# An antibody Fv at the surface of CutA

The starting design is an antibody Fv that sits across a largely helical face of CutA, the periplasmic divalent cation tolerance protein from Gammaproteobacteria. None of these binders has been made or assayed, and both the structures and the effects on binding are computed.

Target sequence: MTMPDSPTTARTDCLLVITTVDDRTLADDLAQELVEQRLAACVHILGAGRSVYRWQEEVEDAEEHTLLIKTSAPSYDSLQDWLAQRHPYETPELIALPITQGLPDYLDWIRQCTR

Starting design: VH: QVQLTESGPGLVAPSQSLSITCTVSGFEDFSGRYHWVRQPPGKGLEWLVVIGYNGNTAYNSALKSRLSISKDNSKSQVFLKMNSLQTDDTAMYYCARLLGEHYWGQGTTLTVSS VL: DIELTQSPATLSVTPGDSVSLSCRASQSIGHALHWYQQKSHESPRLLIKYADNLQSGIPSRFSGSGSGTDFTLSINSVETEDFGMYFCQQDHNWPYTFGGGTKLEIK

Predicted starting complex, target first:
């Protein structure tokens, strides 16, 4: 009897990238341009939320907008460089999560949009 | 309608300083990235400087020592200052917003002459 | 700095001709290349954003293509209002830079 592969080996070449900004107009502009230049297939902007974090020994908070960015692995380095250059912070929140499974036609669409 | 309107001194003597104001109207939110670009008569466009959403800036390195940019969010204004003017600084100066939709002002002419 | 080289410097054409304008970057800029039209005494007008995204209100006879270092603006069946200067611009890296322009003029 063979067991299926573990979940940690079932990865696609698609990524969910997360970044936050504290300006709604910037969020809208970044999302528009990421899609226009084929660095992302889709950007979903979550409405304003509250971030709580530690900065220089103090706990602070800010109102931020979250960008959920669907892209492909071949595009990630370019996406990261483009975003970092335009992000207001020197060390922005910018992380990628592997998409382990997804609807095949949707994953194909992500690959096509980021070519 | 979004409009960017430059206003400046028109004529300035060499070695003096330039101050130009870009007034932004028609936006509900002034937030954005604002650029200054110049065009000498009969020549191409030269990018000068940008000020971003949180006030971060980047400068044309060849001109950095003479340039500064700032903004006043309460007045929806962006300011360019350039020191030590020379005759080859004579140009049309444009204010532009170049992330998202692109908007250009009509420009203001600067002549540097004694 | 990323240098943009436009060619040809001048195109002389008759209305109805189809033309292609070239812009070459000194290093790869991905898709970060924009095309502007500028008529005498006017501000630049954005035609194409990120190599091939035709802007709202721009006639469909304009199109863009390319990535990396070589980019083309095409005008299918030039009309009399199309004569003027055409500039490419990159925003891949600071500083932003512009090409020297191509003048499209009536033959």
């Amino acid at each position: 009897m063979t067991m299926p592969d573990s979940p940690t080996t079932a990865r696609t070449d698609c990524l969910l990238v997360i970044t936050t900004v504290d300006d709604r107009t910037l969020a809208d502009d970044l999302a528009q341009e990421l899609v226009e230049q084929r660095l992302a297939a889709c950007v979903h902007i979550l409405g304003a939320g509250r971030s709580v974090y530690r900065w220089q020994e103090e706990v602070e908070d800010a109102e931020e907008h979250t960008l959920l960015i669907k892209t492909s692995a071949p595009s990630y380095d370019s996406l990261q460089d483009w975003l970092a250059q335009r992000h207001p912070y020197e060390t922005p929140e910018l992380i990628a999560l592997p998409i382990t499974q997804g609807l095949p036609d949707y994953l194909d669409w992500i690959r096509q949009c980021t070519r | 309608q979004v409009q960017l309107t430059e206003s400046g001194p028109g004529l300035v003597a060499p070695s003096q300083s330039l101050s130009i104001t870009c007034t932004v109207s028609g936006f509900e939110d002034f937030s954005g990235r604002y650029h200054w670009v110049r065009q000498p008569p009969g020549k191409g466009l030269e990018w000068l400087v940008v000020i971003g959403y949180n006030g971060n800036t980047a400068y044309n390195s060849a001109l950095k020592s003479r340039l500064s940019i700032s903004k006043d969010n309460s007045k929806s204004q962006v300011f360019l200052k350039m020191n030590s003017l020379q005759t080859d600084d004579t140009a049309m100066y444009y204010c532009a917003r170049l992330l998202g939709e692109h908007y250009w002002g009509q420009g203001t002419t600067l002549t540097v002459s004694s | 700095d990323i240098e943009l080289t436009q060619s040809p410097a001048t195109l002389s054409v008759t209305p109805g001709d189809s033309v292609s304008l070239s812009c070459r970057a000194s290093q790869s800029i991905g898709h970060a290349l924009h095309w502007y039209q500028q008529k005498s005494h006017e501000s630049p007008r954005l035609l194409i954003k990120y190599a091939d995204n035709l802007q709202s209100g721009i006639p469909s006879r304009f199109s863009g293509s390319g990535s990396g270092t070589d980019f083309t603006l095409s005008i299918n069946s030039v009309e009399t209002e199309d004569f003027g200067m055409y500039f490419c611009q990159q925003d891949h890296n600071w500083p932003y830079t512009f090409g020297g322009g191509t003048k499209l003029e009536i033959k």

Numbering runs sequentially along each chain. Binder residues carry VH or VL, and residues without a chain label belong to the target.

The Fv lies along an acidic helix bearing D29, E33 and E36. VH R97 forms a salt bridge with D29, VL K49 pairs with E33 and E36, and VH L99 and VL Y50 rest against the same helix. To one side, VH Y53 covers D23, T25 and L26. A neighbouring helix presents Q85 and R86 to CDR-L3. Like charges meet in places: VH D29 is near D23, VH R33 near R86, and VL D91 near E33.

Each step mutates the reference, meaning the best design so far, and is compared with it.

## CDR-H3 and the CDR1 loops

The predicted consequence of the first mutation, VH G100N, is preserved binding. In CDR-H3, the glycine hydrogen-bonds to E33 through its backbone. Asparagine keeps that bond and leans on Q32, while VH S31 loses its bond to D23 and VH L99 its packing against W82. Gain and loss may cancel, and the reference stays.

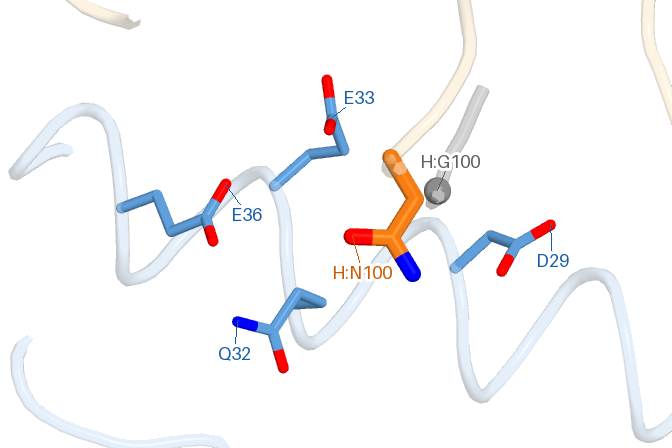
VH G100N beside target D29, Q32, E33 and E36, with the old side chain gray, the new one orange and target residues blue. The close-ups each come from a single predicted structure, whose polar contacts are dashed; the text follows the consensus of the predictions, so the two can differ.

Once VH R33E + VL G30E is introduced, the Fv becomes a tighter binder in the model. In CDR-H1, the arginine pressed a positive charge against R86, and glutamate turns that encounter into a salt bridge. In CDR-L1, glutamate hydrogen-bonds to S78 where glycine had no lasting contact. VH S31 also settles against T25, although VL H92 and VL N93 release Q85. Both mutations make chemical sense, but this step cannot divide the credit. The pair enters the reference.

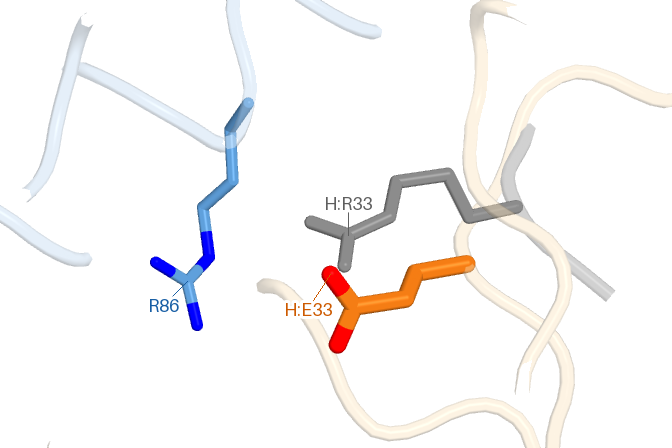
VH R33E beside target R86.

What VH G100N does to predicted binding, when applied to this new reference, is reduce it sharply. The glycine still bonds to E33 through its backbone, but the asparagine variant has no reliable placement on the target. The contacts do not explain why a previously tolerated mutation is now so costly. Tolerance can evidently depend on the rest of the design, and glycine is kept.

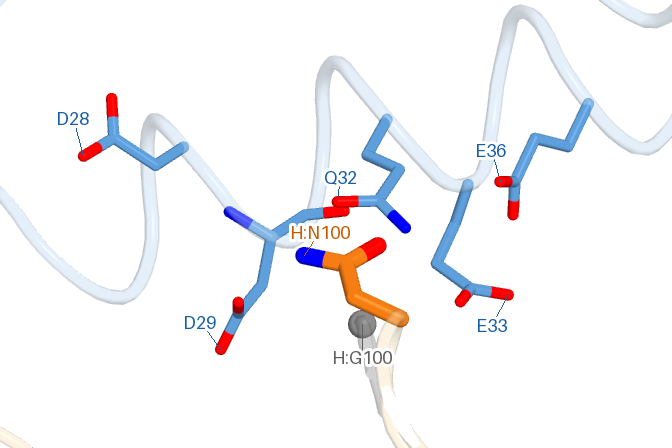
VH G100N, laid onto the earlier design's pose, beside target D28, D29, Q32, E33 and E36.

## The flanks near T25 and Q37

It seems from the calculation that VH D29W + VH Y53F binds less strongly than the reference. Tryptophan removes the like-charge approach to D23, but gives up the aspartate's hydrogen bond to T25 and only grazes these residues. In CDR-H2, phenylalanine packs against D23, L26 and P88, yet lacks the hydroxyl with which tyrosine bonded to target D29. VH S31 also leaves T25. Trading polar partners for hydrophobic surface probably suits this edge poorly, though either mutation could be responsible. Neither is kept.

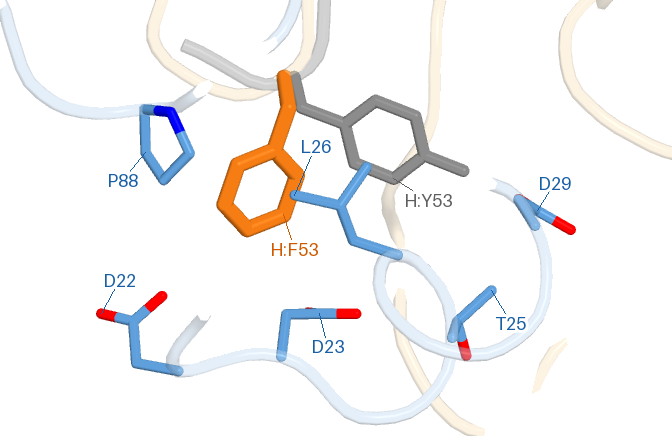
VH Y53F beside target D22, D23, T25, L26, D29 and P88.

Under VL H31N, interaction with the target is predicted to be favoured. The CDR-L1 histidine lay against R38. Asparagine instead hydrogen-bonds to the backbone of Q37 and to the C-terminal R115, packing against both, and the adjacent VL E30 gains a salt bridge to R115. A short amide can both donate and accept hydrogen bonds, which appears to suit this polar corner. The variant becomes the reference.

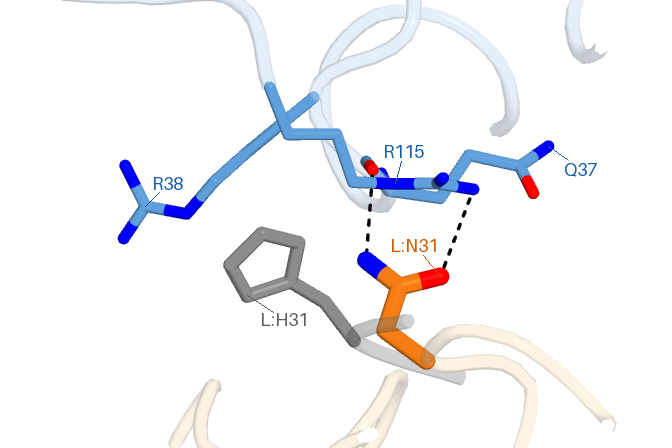
VL H31N beside target Q37, R38 and R115.

## The centre and the heavy-chain rim

The computed consequence of VH L99V + VL D91T is greatly weakened binding. The leucine in CDR-H3 packs against D29, E33 and W82. The aspartate in CDR-L3, though close to the like-charged E33, makes a backbone hydrogen bond with R86. With both replaced, the model finds no convincing docked arrangement. Valine may be too short to reach across the leucine's patch, and threonine removes a negative charge near R86. Their separate effects are unknown, and both original residues stay.

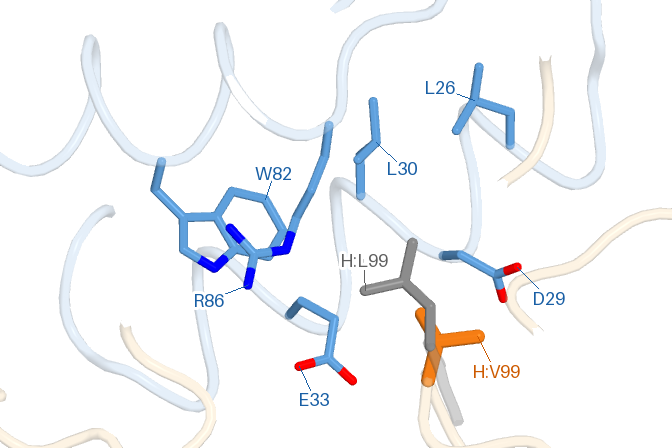
VH L99V beside target L26, D29, L30, E33, W82 and R86.

Once VH D29E is introduced, the Fv is expected to be neither a tighter nor a weaker binder. Glutamate reproduces the aspartate's hydrogen bond to T25 and its proximity to the acidic D23. This CDR-H1 position seems to have room for an extra methylene without profiting from it, so the reference is unchanged.

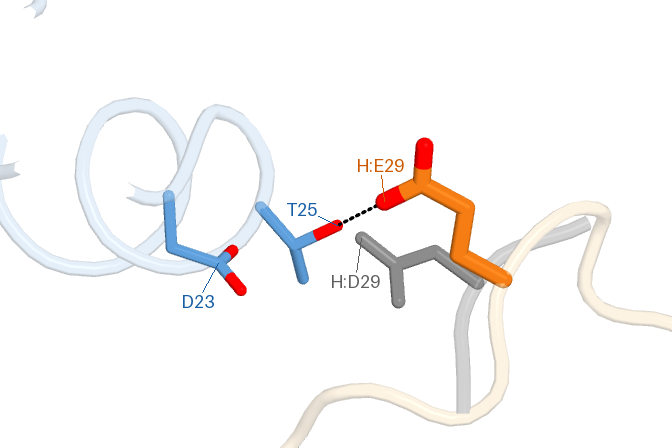
VH D29E beside target D23 and T25.

What VH N54D + VH R97H does to modelled binding is reduce it. The CDR-H2 asparagine packs on P88 and hydrogen-bonds to its backbone, whereas aspartate, which has no amide hydrogen to offer a carbonyl, makes no persistent contact. In CDR-H3, the shorter and mostly neutral histidine turns a salt bridge with target D29 into a hydrogen bond. VH F27 reaches T25, but VH D29 and VH S31 lose it, and VL E30 leaves S78. Either mutation could account for the decline, and the pair is dropped.

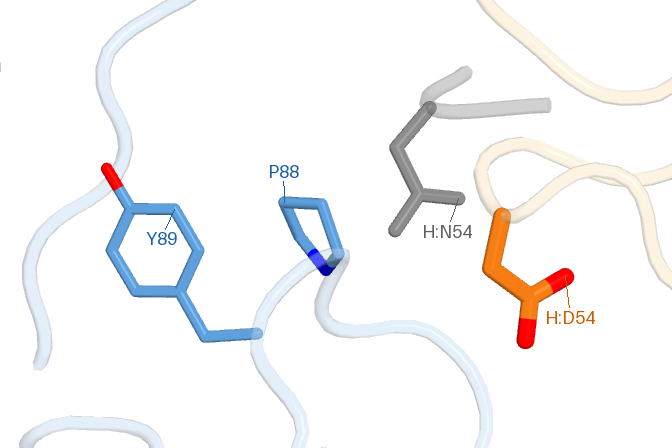
VH N54D beside target P88 and Y89.

## The light chain from E33 to R115

It seems from the model that VL Y50D binds far less strongly than the reference. This CDR-L2 tyrosine lies over E33, E36 and Q37 and hydrogen-bonds to E33. Aspartate removes the ring and brings a negative charge to an acidic surface, and the variant cannot be placed with confidence. Tyrosine stays.

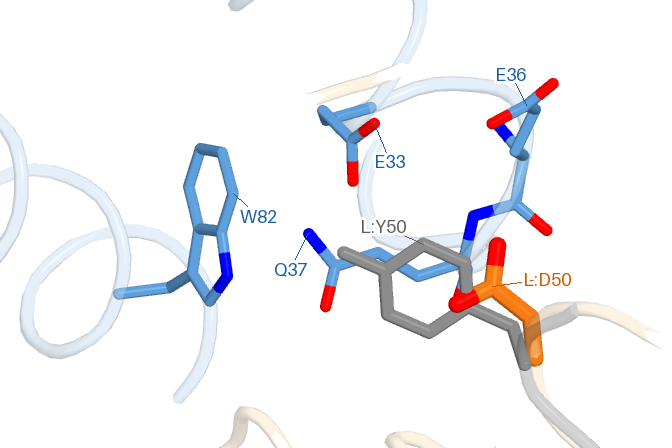
VL Y50D, laid onto the earlier design's pose, beside target E33, E36, Q37 and W82.

Under VL Y50A, interaction is predicted to be strongly disfavoured, again without a dependable binding geometry. Alanine carries no charge, so repulsion alone cannot account for the results at this position. What both replacements lack is the broad ring and its hydroxyl, which probably anchor the light chain to the helix. The reference keeps its tyrosine.

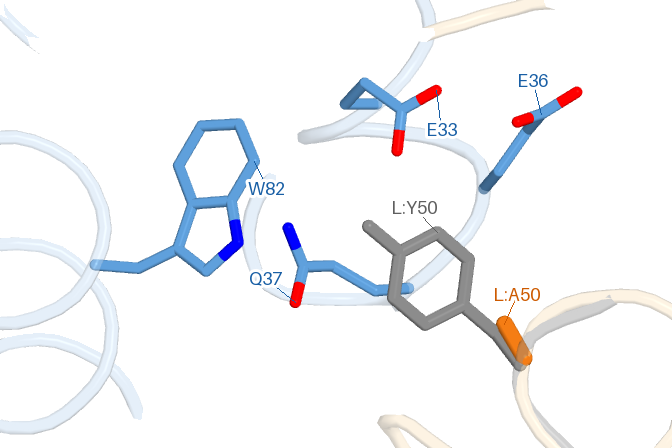
VL Y50A, laid onto the earlier design's pose, beside target E33, E36, Q37 and W82.

The expected consequence of VL N31Q + VL W94R is weakened binding. Glutamine has the same amide as asparagine on a longer arm, yet it only brushes Q37, R38 and R115, and the hydrogen bonds to Q37 and R115 disappear. In CDR-L3, the tryptophan had only a glancing contact with Q85, and arginine finds no steady partner. The contacts suggest that length matters at VL 31, but the arginine may contribute too. Neither mutation is retained.

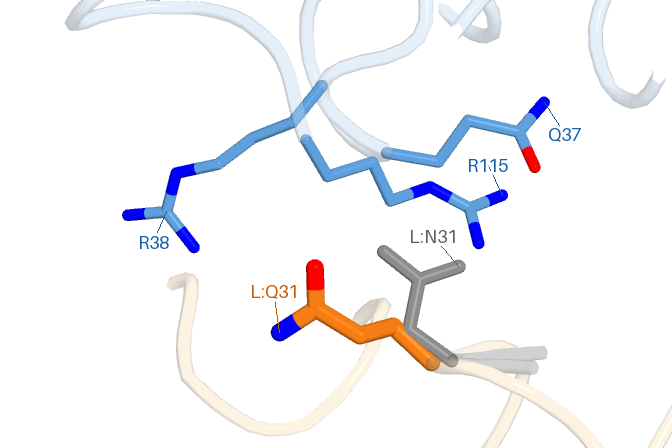
VL N31Q beside target Q37, R38 and R115.

Once VL E30G restores the starting glycine, the Fv becomes a weaker binder by prediction. The glutamate's hydrogen bond to S78 and salt bridge to R115 both vanish. VL N31 loses its hold on R115 as well, and VH E101 its bond to Q32. This mutation isolates VL E30 and shows that it contributes in the present design, perhaps partly by helping its neighbour engage R115. Glutamate stays.

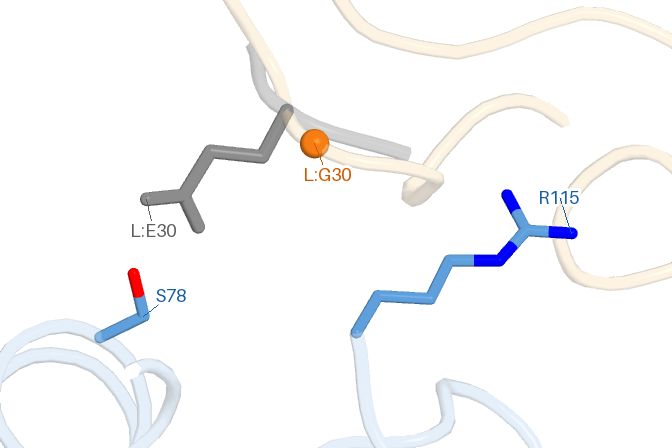
VL E30G beside target S78 and R115.

## Around R86 and R115

What VL Y96L does to computed binding is essentially nothing. The CDR-L3 tyrosine only skims R86, and leucine has no regular contact with the target. The salt bridge from VH E33 to R86, which comes and goes between models, reappears, and VL D91 no longer crowds target E33. Neither shift yields a net advantage, so the reference stands.

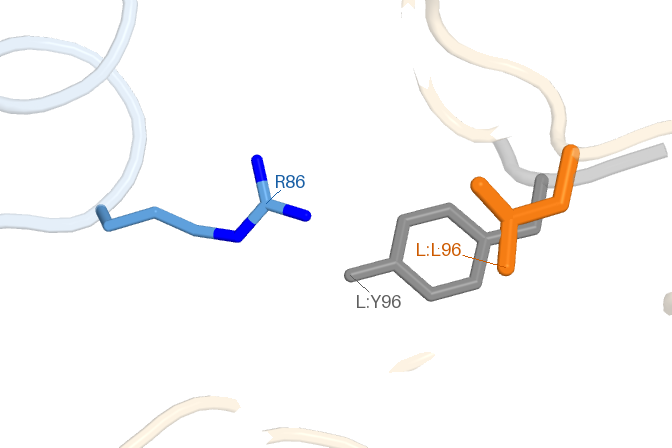
VL Y96L beside target R86.

It seems that VH G52L binds more strongly than the reference in the prediction. Glycine at this CDR-H2 position made no sustained contact, whereas leucine packs against R86. VH E33 forms its salt bridge with that arginine, and VH N54 packs against it too, moving its hydrogen bond from the backbone of P88 to that of Q85. The bonds from VH S31 to D23 and VL E30 to S78 are lost. Arginine has a hydrocarbon stem as well as a charged tip, and leucine plausibly supports it where glutamate can pair with it. The mutation joins the reference.

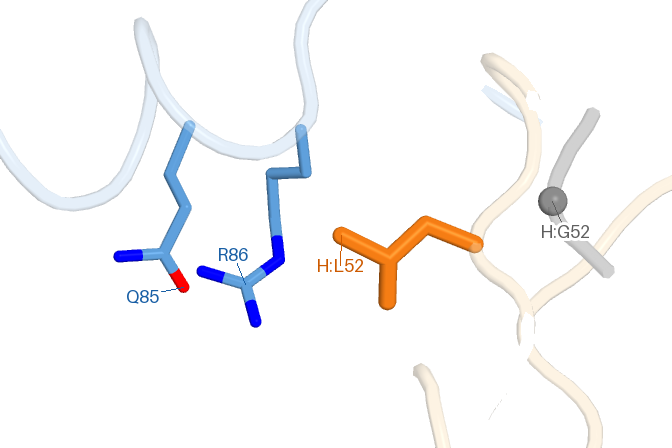
VH G52L beside target Q85 and R86.

Under VL E30Q, the modelled interaction is about unaffected. Glutamine still packs against R115 and replaces the salt bridge with a hydrogen bond, while VH L99 gains contact with target L30. Taken with the glycine result, this suggests that a polar side chain reaching R115 matters more than its charge. The reference retains glutamate.

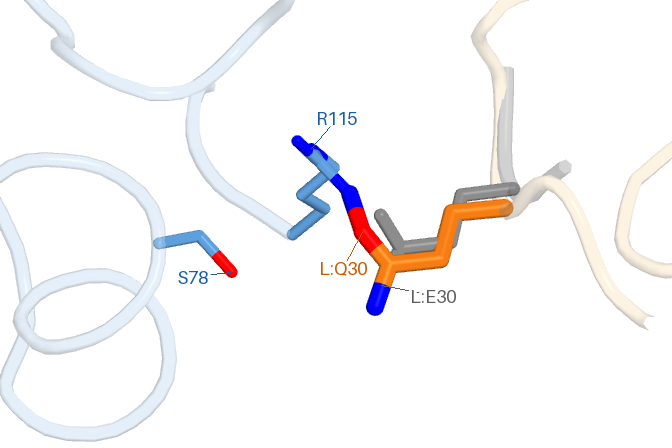
VL E30Q beside target S78 and R115.

## The interface as a whole

The best design carries VH R33E + VH G52L + VL G30E + VL H31N. It is predicted to bind far better than the starting Fv, with a confidently modelled interface.

Final design: VH: QVQLTESGPGLVAPSQSLSITCTVSGFEDFSGEYHWVRQPPGKGLEWLVVILYNGNTAYNSALKSRLSISKDNSKSQVFLKMNSLQTDDTAMYYCARLLGEHYWGQGTTLTVSS VL: DIELTQSPATLSVTPGDSVSLSCRASQSIENALHWYQQKSHESPRLLIKYADNLQSGIPSRFSGSGSGTDFTLSINSVETEDFGMYFCQQDHNWPYTFGGGTKLEIK

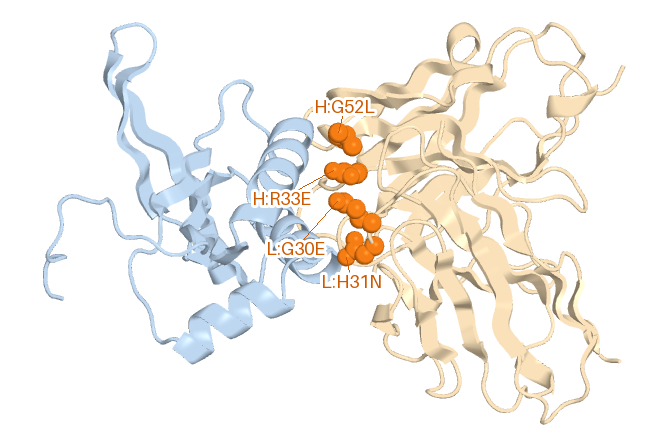
The final complex, with the target pale blue, the binder pale orange and side chains that differ from the start shown as orange spheres.

Along the acidic helix, the predictions favour tyrosine at VL 50, with glycine the safer choice at VH 100. They also support keeping VH L99, VH R97, VH Y53, VH N54 and VL D91, although these were changed only in pairs. VL K49 complements E33 and E36 but was never varied.

At R86, they favour leucine at VH 52 for packing, alongside an acidic VH 33, whose benefit was not isolated. Near Q37 and R115, they favour a short amide at VL 31 and a long polar side chain, glutamate or glutamine, at VL 30. VH 29 accepts either acid, and VL 96 accepts tyrosine or leucine.

The changes to avoid, by these predictions, are small or acidic replacements for VL Y50, loss of the side chain at VL 30, and combinations that shorten the central leucine or strip hydrogen-bonding groups from the rim.